# Redesigning a three-helix contact surface against a DUF1415 protein

## The target and its site

What is the target? It is a DUF1415 domain-containing protein from Thalassotalea, a family whose name marks it as a domain of unknown function. The sequence used here may be one domain of the full protein.

Target sequence: MNEQHIISQCQRWVEDIVVDLNFCPFAKKEVINQTIRYQVGSDLDNEQALTLFAEELAHLQNHSDVETTLLILADGFSFFDDFMQLVDLAQQWIKMSKLEGIFQIATFHPDYCFADVSEDDVSNYTNRAPWPILHILREESMSRAVDVHPDPEGIPERNIALCEQKGRQFFVEYLASLHQQK

What is being changed? The binder is a minibinder of 91 residues, and each design below alters one residue of the best version so far, called the working design.

Starting binder sequence: MIREMVRIFMKLLDIIDEILDAVEDFLGPDGQYRMFQSPAVREEIFRQLFEEFGDRALIEEVMRGWFERIDDEENFAEYLRMFRRRRRRRR

In silico complex, binder last:
């Protein structure tokens, strides 16, 4: 599996699920403006993944034309707990580097499970991407997007309701189709 | 450069977690916070990092960034909560 194929799968998931179902109301603009950077790290351990993460932070600092980065972690973080350990490291790196308030992380994983939610709950599919992803966001961009949103506090409830309307099988079949296409 | 800083950073966190594991039964959160304010404790951490990495300037930079953050008691309390979640695993 080459990197461009992995990126294509994630791009399609972003377009078909995140944007089309409006799970992240702020994502549509970034897709239209082509300001999303996709980067793949294959079969990395924690040190290699955190190094790539730190390099992508520096890239965002030096490239104002890139709004956000999806750092895709292929094969090395297939277990959700291992991925969340990396997330903890990345959060602490941001804090140590005095980048808290400048960048934040959103997380996606094939087995994503929200805190205090059943693993089988359909609402988990808002964050179940085809590959593990560290999504690096600019705090300033997120703040602007929230300020103009008519009801940002209602987004989680709306997303849950839409997941329930679509049903678990819809998401299962969609994600399976991504991995079967060439 | 970034790779070496990451290596030092990850080792620093391992050392901090080992210290917390060692004192958790003897010190409450306030005692743990004050322990890391100690120059002697920070000097011992530096010695361990220097033994493995040998780069004084990079070690000092990583330690400065980490401890300047942790000097804030609320930030240290947040780290403790994450440390305790890791220990409580697993289910």
């Amino acid at each position: 599996m080459n990197e461009q194929h992995i990126i294509s799968q994630c791009q399609r998931w972003v377009e078909d699920i995140v944007v089309d179902l409006n799970f992240c109301p702020f994502a549509k603009k970034e897709v239209i403006n082509q300001t999303i950077r996709y980067q793949v790290g294959s079969d990395l351990d924690n040190e290699q993944a955190l190094t790539l993460f730190a390099e992508e932070l520096a890239h965002l600092q030096n490239h104002s034309d890139v709004e956000t980065t999806l750092l895709i972690l292929a094969d090395g973080f297939s277990f959700f707990d291992d991925f969340m350990q990396l997330v903890d490291l990345a959060q602490q790196w941001i804090k140590m580097s005095k980048l808290e308030g400048i960048f934040q992380i959103a997380t996606f994983h094939p087995d994503y499970c929200f805190a205090d939610v059943s693993e089988d709950d359909v609402s988990n599919y808002t964050n179940r991407a085809p590959w593990p992803i560290l999504h690096i966001l600019r705090e300033e961009s997120m703040s602007r997007a929230v300020d103009v949103h008519p009801d940002p506090e209602g987004i989680p409830e709306r997303n849950i309701a839409l997941c329930e309307q679509k049903g678990r099988q819809f998401f299962v079949e969609y994600l399976a189709s991504l991995h079967q296409q060439k | 450069m970034i790779r070496e800083m990451v290596r030092i950073f990850m080792k620093l966190l391992d050392i901090i977690d080992e210290i917390l594991d060692a004192v958790e039964d003897f010190l409450g959160p306030d005692g743990q916070y004050r322990m890391f304010q100690s120059p002697a404790v920070r000097e011992e951490i530096f010695r361990q990092l220097f033994e493995e990495f040998g780069d004084r300037a990079l070690i000092e930079e990583v330690m400065r960034g980490w401890f300047e953050r942790i000097d804030d008691e609320e930030n240290f309390a947040e780290y403790l909560r994450m440390f305790r979640r890791r220990r409580r695993r697993r289910r």

Where do the two meet? On the target, the site is almost entirely helical. One stretch runs from N46 to A58, and another from D81 to M96, with K98 in a loop just beyond. The surface is mixed: L50, A54, L89, W93 and M96 are nonpolar, E47, E55, D81 and D88 are acidic, and K95 and K98 are basic. The binder meets it with helices 1, 4 and 5. Helix 1 brings I2, V6, F9 and M10 along with the basic R3 and R7; helix 4 brings W66, E68 and R69; helix 5 brings E78, Y79 and M82.

How firm is this knowledge? The structures and every effect on binding described here are outputs of a computer model, and none has been measured at the bench.

## Helices 1 and 4 facing W93, M96 and K98

What happens with R69->K, which swaps one basic residue for another on binder helix 4?

Prediction: the design scores about level with the starting binder, so R69 stays. R69 lies against target K95, a neighbor of the same charge. K69 still lies against K95 and is still positive, so the substitution probably leaves the local chemistry much as it was.

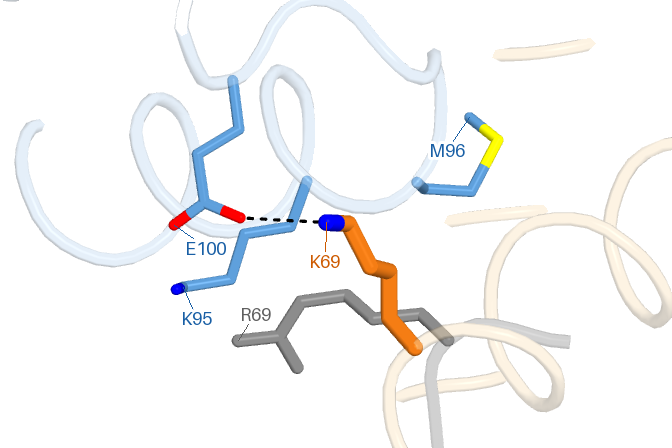
Close-up of R69->K with target residues K95, M96 and E100; the old side chain is gray, the new one orange and the target's residues blue. Throughout, dashed lines are the polar contacts of just the one model drawn; the text follows the consensus of the predictions, so the two can differ.

What does F9->M do in the middle of binder helix 1?

Prediction: affinity is essentially unchanged, and F9 is kept. The phenylalanine touches target L50, Q92, W93 and M96; the methionine holds on to all of these but L50. Nearby, binder V6 loses T51, while M5 picks up W93 and W66 forms a hydrogen bond to Q92. Methionine is also long and nonpolar, which may be why it can stand in for the ring.

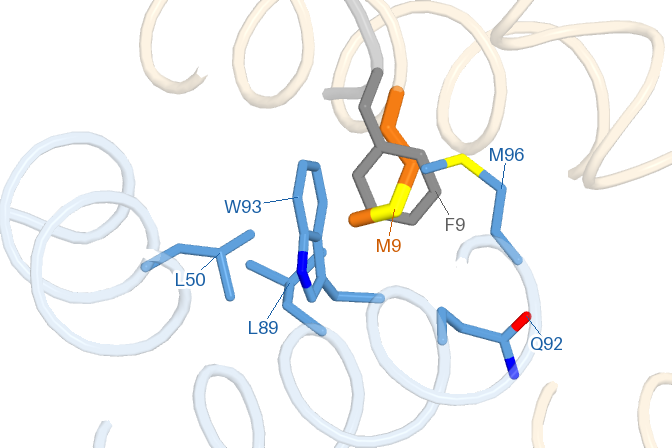
Close-up of F9->M with target residues L50, L89, Q92, W93 and M96.

Can W66->R work on helix 4, where the binder's tryptophan rests on target M96?

Prediction: affinity is lower, and the working design keeps W66. The arginine makes only glancing contact with Q92 and M96. A charged side chain is likely a poor partner for nonpolar M96, where the large aromatic one fits better.

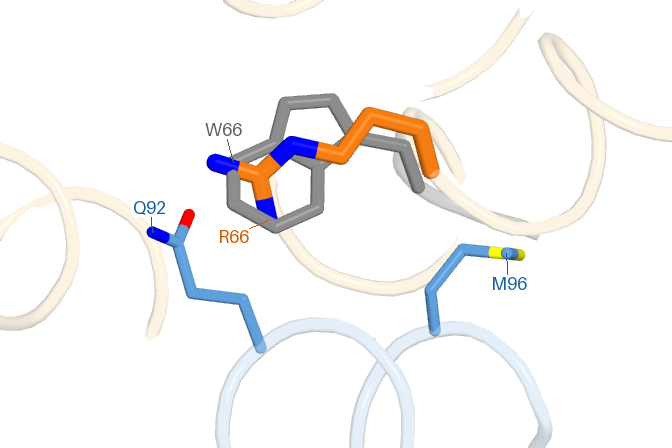
Close-up of W66->R with target residues Q92 and M96.

How does M5->A fare, trimming a long side chain on helix 1 to a single methyl group?

Prediction: this design scores on a par with the working design, which is left as it was. M5 only grazes target W93, and so does A5. Binder I2 gains a contact with A54. Since there was little contact to lose, the smaller side chain probably costs little.

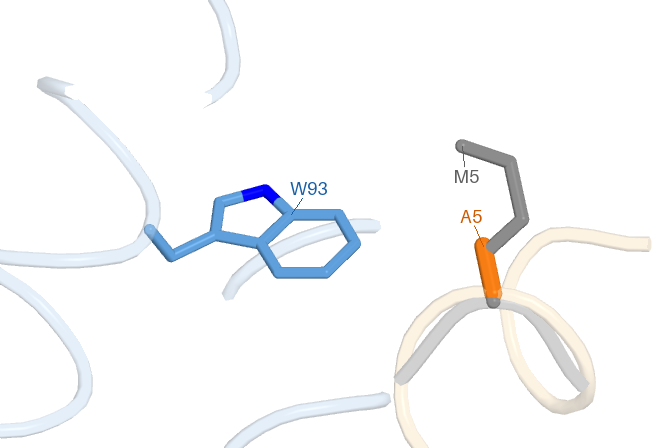
Close-up of M5->A with target residue W93.

And I2->K, which puts a positive charge near the start of helix 1?

Prediction: the design scores below the working design, so I2 remains. Both side chains lie against target E55, and the lysine even brings a charge opposite to the glutamate's. That attraction evidently isn't enough in the model. Perhaps the loss of a nonpolar side chain matters more, but the listed contacts don't settle it.

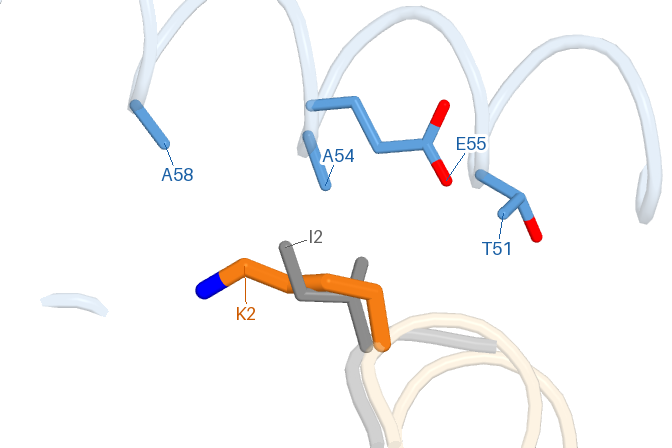
Close-up of I2->K with target residues T51, A54, E55 and A58.

What if position 9 takes a branched side chain instead, with F9->I?

Prediction: affinity is far lower, and F9 stays. Isoleucine keeps W93 and M96 but loses L50 and Q92. M5 gains W93, and V6 again loses T51. F9->M shows the same changes at M5 and V6 without a penalty, so those are unlikely to be the cause. Isoleucine is shorter than either phenylalanine or methionine, and reach toward Q92 may be what is missing.

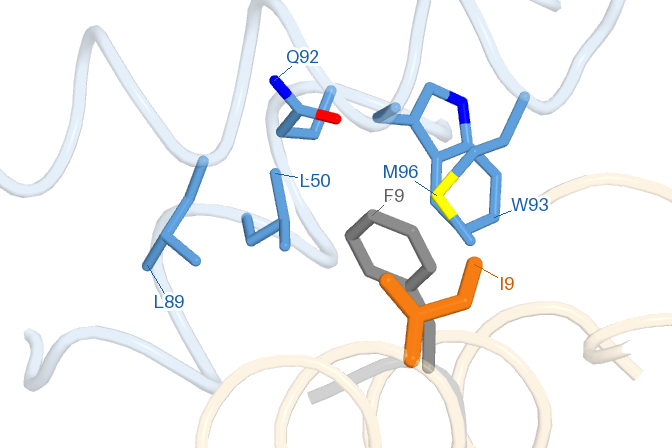
Close-up of F9->I with target residues L50, L89, Q92, W93 and M96.

Does the sign of the charge matter in E68->R, on helix 4 opposite target K98?

Prediction: the score is about equal, and E68 is retained. The glutamate forms a salt bridge with K98, a pairing of opposite charges. The arginine sits against K98 with a like charge, yet its side chain also hydrogen-bonds to the backbone of M96. V6 loses T51 as well. The new hydrogen bond may offset the lost charge pairing.

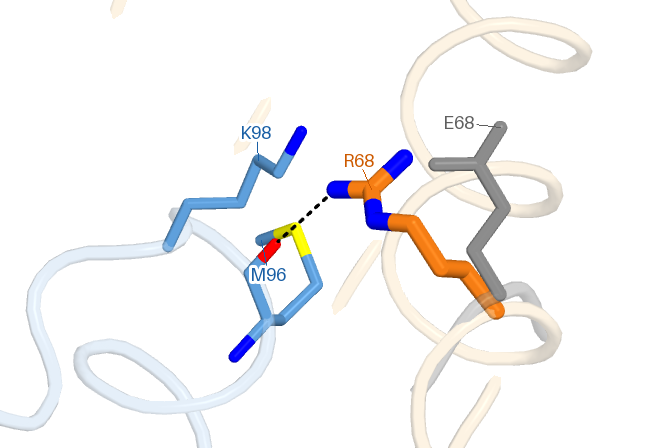
Close-up of E68->R with target residues M96 and K98.

What about A57->E, on a part of helix 4 that does not reach the target?

Prediction: affinity holds steady, and A57 is kept. Neither the alanine nor the glutamate has a lasting contact with the target, so a small effect is unsurprising.

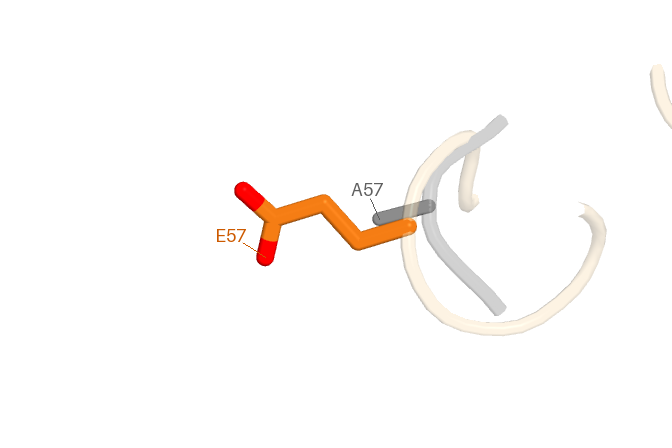
Close-up of A57->E, where no target residue is close enough to be drawn.

## Helices 4 and 5 facing Q85, K95 and K98

What does F83->L change on helix 5, at a residue that does not touch the target?

Prediction: affinity is higher, and L83 is carried forward into the working design. Neither side chain has a steady contact with the target. Elsewhere on the same helix, binder R86 now touches Q85, R89 touches M84, and R90 forms a hydrogen bond to Q85. The smaller, nonpolar leucine may act indirectly, through the binder's own packing, but the contacts can't prove that.

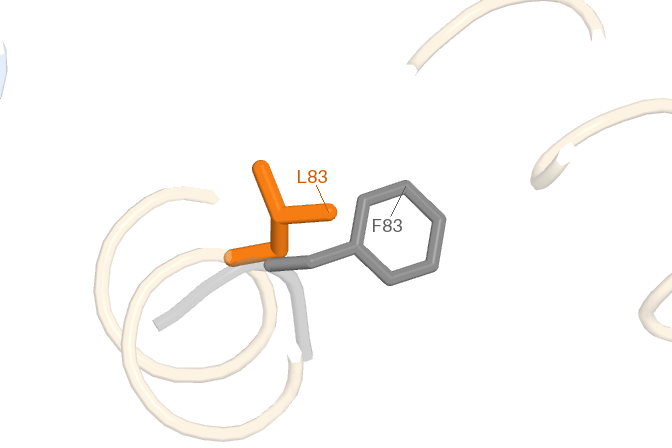
Close-up of F83->L, where no target residue is close enough to be drawn.

With L83 in place, what follows from E78->D, which keeps the charge but shortens the side chain?

Prediction: the design scores about the same as the working design, and E78 stays. The glutamate forms a salt bridge with target K95; the aspartate makes no steady contact. The hydrogen bond from R90 to Q85 goes too. In the model, then, neither interaction seems to carry much weight here.

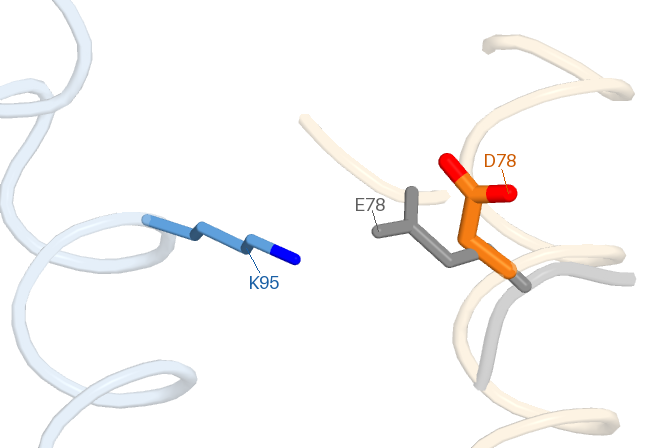
Close-up of E78->D with target residue K95.

Is the same shortening tolerated in E68->D, on helix 4?

Prediction: there is no clear change in affinity, and E68 is kept. This time the salt bridge with target K98 survives, although R90 again loses its hydrogen bond to Q85. The preserved negative charge probably explains why so little changes.

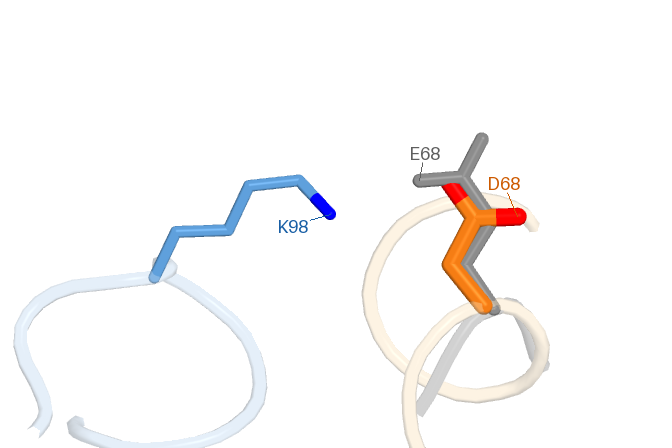
Close-up of E68->D with target residue K98.

## Helix 1 and the end of helix 5

What happens to V6, in the middle of the helix 1 contact, in V6->D?

Prediction: affinity is far lower, and V6 stays. The valine touches target L50, T51 and W93. With aspartate there, the binder is modelled in a different pose, and D6 has no steady contact with the target. A charged side chain is likely unwelcome between L50 and W93, both nonpolar.

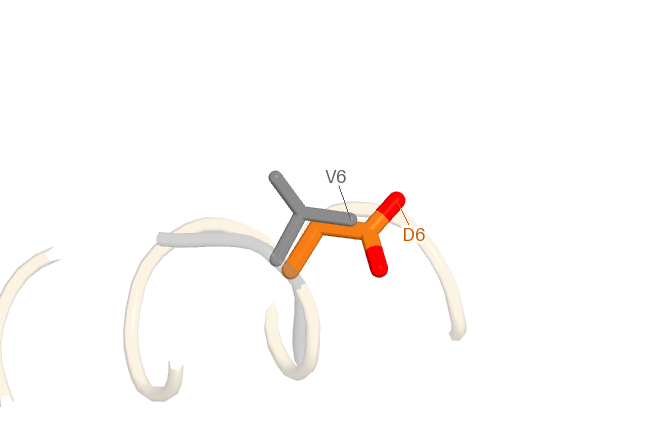
Close-up of V6->D, with the old binder laid onto the new pose and no target residue close enough to be drawn.

Can the last turn of helix 5 accept R89->P, a residue that usually disrupts helices?

Prediction: the score is about level, and R89 is kept. The arginine touches D81 and M84 and forms a salt bridge with D88, all on the target. The proline does none of this, and R90 loses its hydrogen bond to Q85. So near the chain's end, these contacts appear to add little to the predicted affinity.

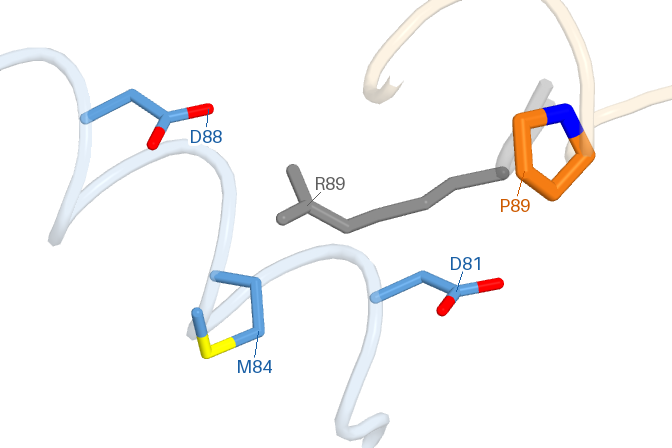
Close-up of R89->P with target residues D81, M84 and D88.

What does L13->S do, farther along helix 1?

Prediction: the design scores below the working design, which retains L13. The leucine only brushes target L89, and the serine has no steady contact. Binder R69 trades a salt bridge with E100 for a hydrogen bond to Q92, while R86 and R90 both lose Q85. Serine is small and polar, so the loss of a nonpolar side chain may be to blame, though so slight a contact hardly accounts for it.

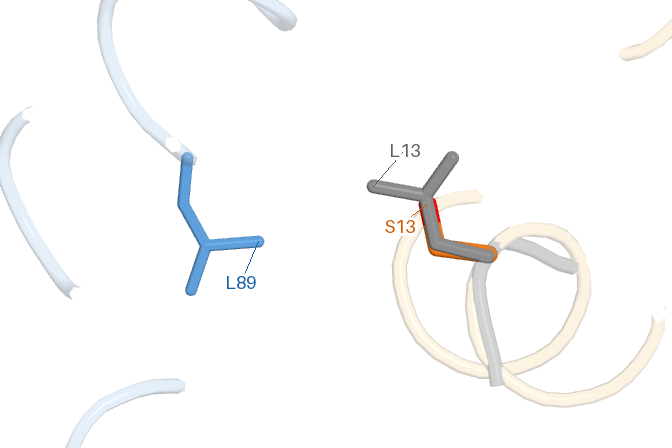
Close-up of L13->S with target residue L89.

If a charge is the issue at position 6, does the uncharged V6->N do any better?

Prediction: affinity is again far lower, and V6 remains. The model finds no arrangement it can trust, so N6 has no contacts worth comparing with the valine's hold on L50, T51 and W93. Asparagine is polar but neutral, which suggests that polarity itself, and not only charge, is the problem.

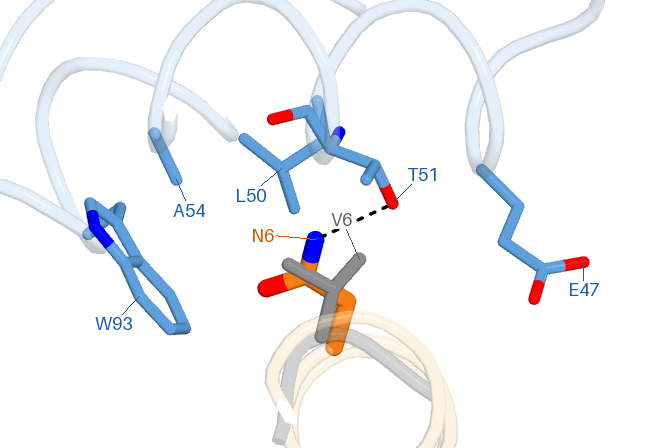
Close-up of V6->N with target residues E47, L50, T51, A54 and W93.

Does R90->S matter, at the next-to-last residue of the binder?

Prediction: affinity stays about the same, and R90 is kept. The arginine's hydrogen bond to target Q85 gives way to a faint touch from the serine. On helix 1, R7 gains a salt bridge with E47, which may compensate, if the lost bond counted for much at all.

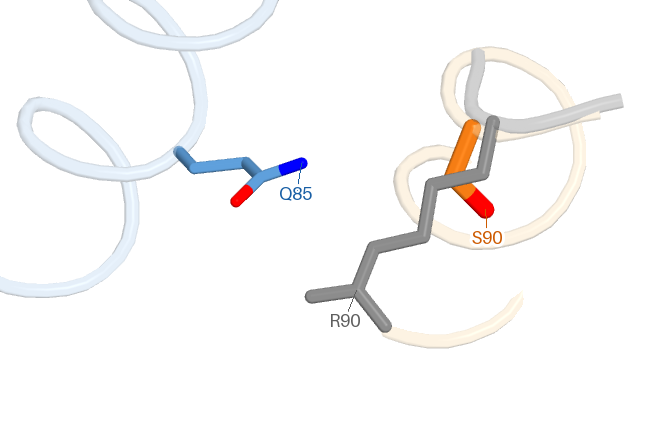
Close-up of R90->S with target residue Q85.

## Helices 4 and 5 beside K95

What if E78 gives way to a large aromatic residue, as in E78->W?

Prediction: affinity is far lower, and E78 stays. The salt bridge with target K95 disappears, and the tryptophan lies against Q92 and K95 instead. R90 also loses Q85. Yet E78->D loses the same two interactions and scores level, so their absence alone is a weak explanation. The bulk of tryptophan is a likelier one.

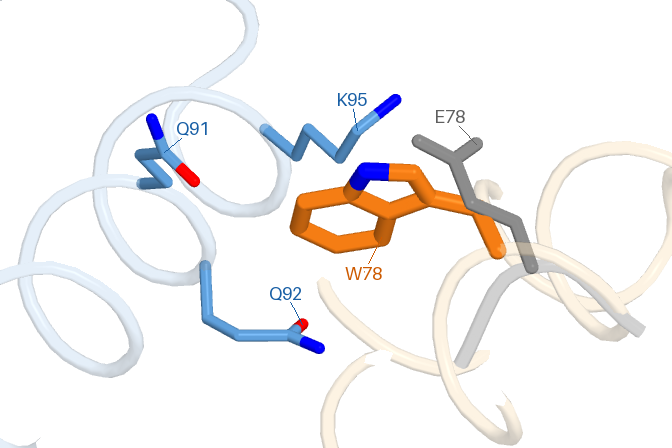
Close-up of E78->W with target residues Q91, Q92 and K95.

And what does R69->V do, removing the positive charge that R69->K preserves?

Prediction: affinity is higher, and V69 joins L83 in the working design. The arginine sits beside K95 and forms a salt bridge with target E100; the valine gives up that bridge but still lies against K95. Binder W66 gains M96, while F9 loses L50, M82 loses Q92 and R89 loses M84. Relief from two like charges side by side is a plausible reason, since lysine, which keeps the charge, brings no gain.

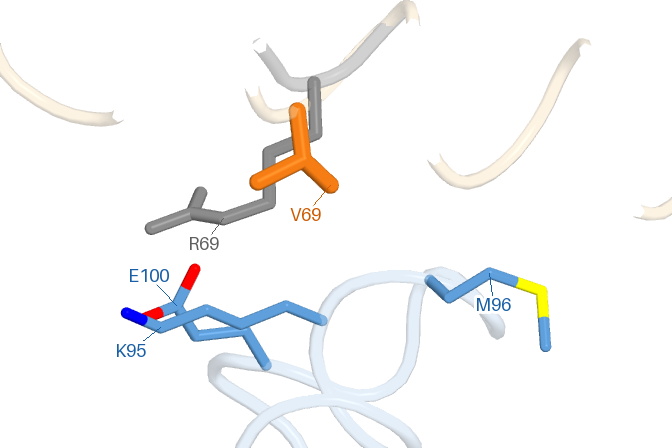
Close-up of R69->V with target residues K95, M96 and E100.

Which design is best overall? It is the one carrying F83->L + R69->V, and its predicted affinity is higher than the starting binder's. The model is confident of its interface.

Final binder sequence: MIREMVRIFMKLLDIIDEILDAVEDFLGPDGQYRMFQSPAVREEIFRQLFEEFGDRALIEEVMRGWFEVIDDEENFAEYLRMLRRRRRRRR

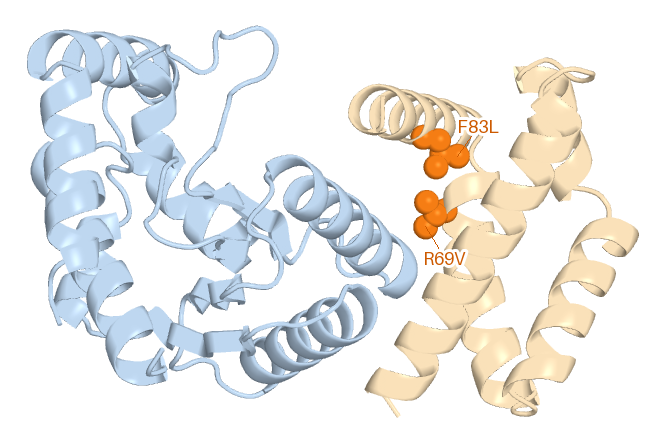
The whole final complex, with the target pale blue, the binder pale orange and the side chains that differ from the start shown as orange spheres.

## What this target wants from a binder

Which positions carry the interface? The predictions point first to helix 1. Position 6, against L50 and W93, favors a nonpolar side chain such as valine; both aspartate and asparagine are heavily penalized. Position 9 favors a long nonpolar side chain that reaches Q92, W93 and M96. Phenylalanine and methionine score alike there, and isoleucine does much worse. Position 2 favors isoleucine over lysine, despite the acidic E55 nearby.

What suits helix 4? An aromatic residue at position 66, close to M96, is favored over arginine. Beside K95, position 69 does better with valine than with a basic residue, although valine is tried only with L83 present. Position 68 is forgiving: glutamate, aspartate and arginine all score about the same near K98.

And helix 5? Position 78 accepts either acid near K95 but not tryptophan. The salt bridge itself looks dispensable, so the safer lesson is to avoid bulk there. R89 and R90 touch the target, yet replacing either one changes little.

Do residues away from the contact count? Some seem to. Leucine is favored over phenylalanine at position 83, and over serine at position 13, for reasons the contacts leave open. By contrast, changes at positions 5 and 57 are tolerated.

What remains untested? R3 and R7 near E47, M10 near L50, Y79 near Q92 and M82 near D88 all appear in the final interface, but no design alters them, so their importance is unknown. On the whole, the predictions favor keeping the nonpolar core of helix 1, keeping W66, and keeping positive charge away from K95.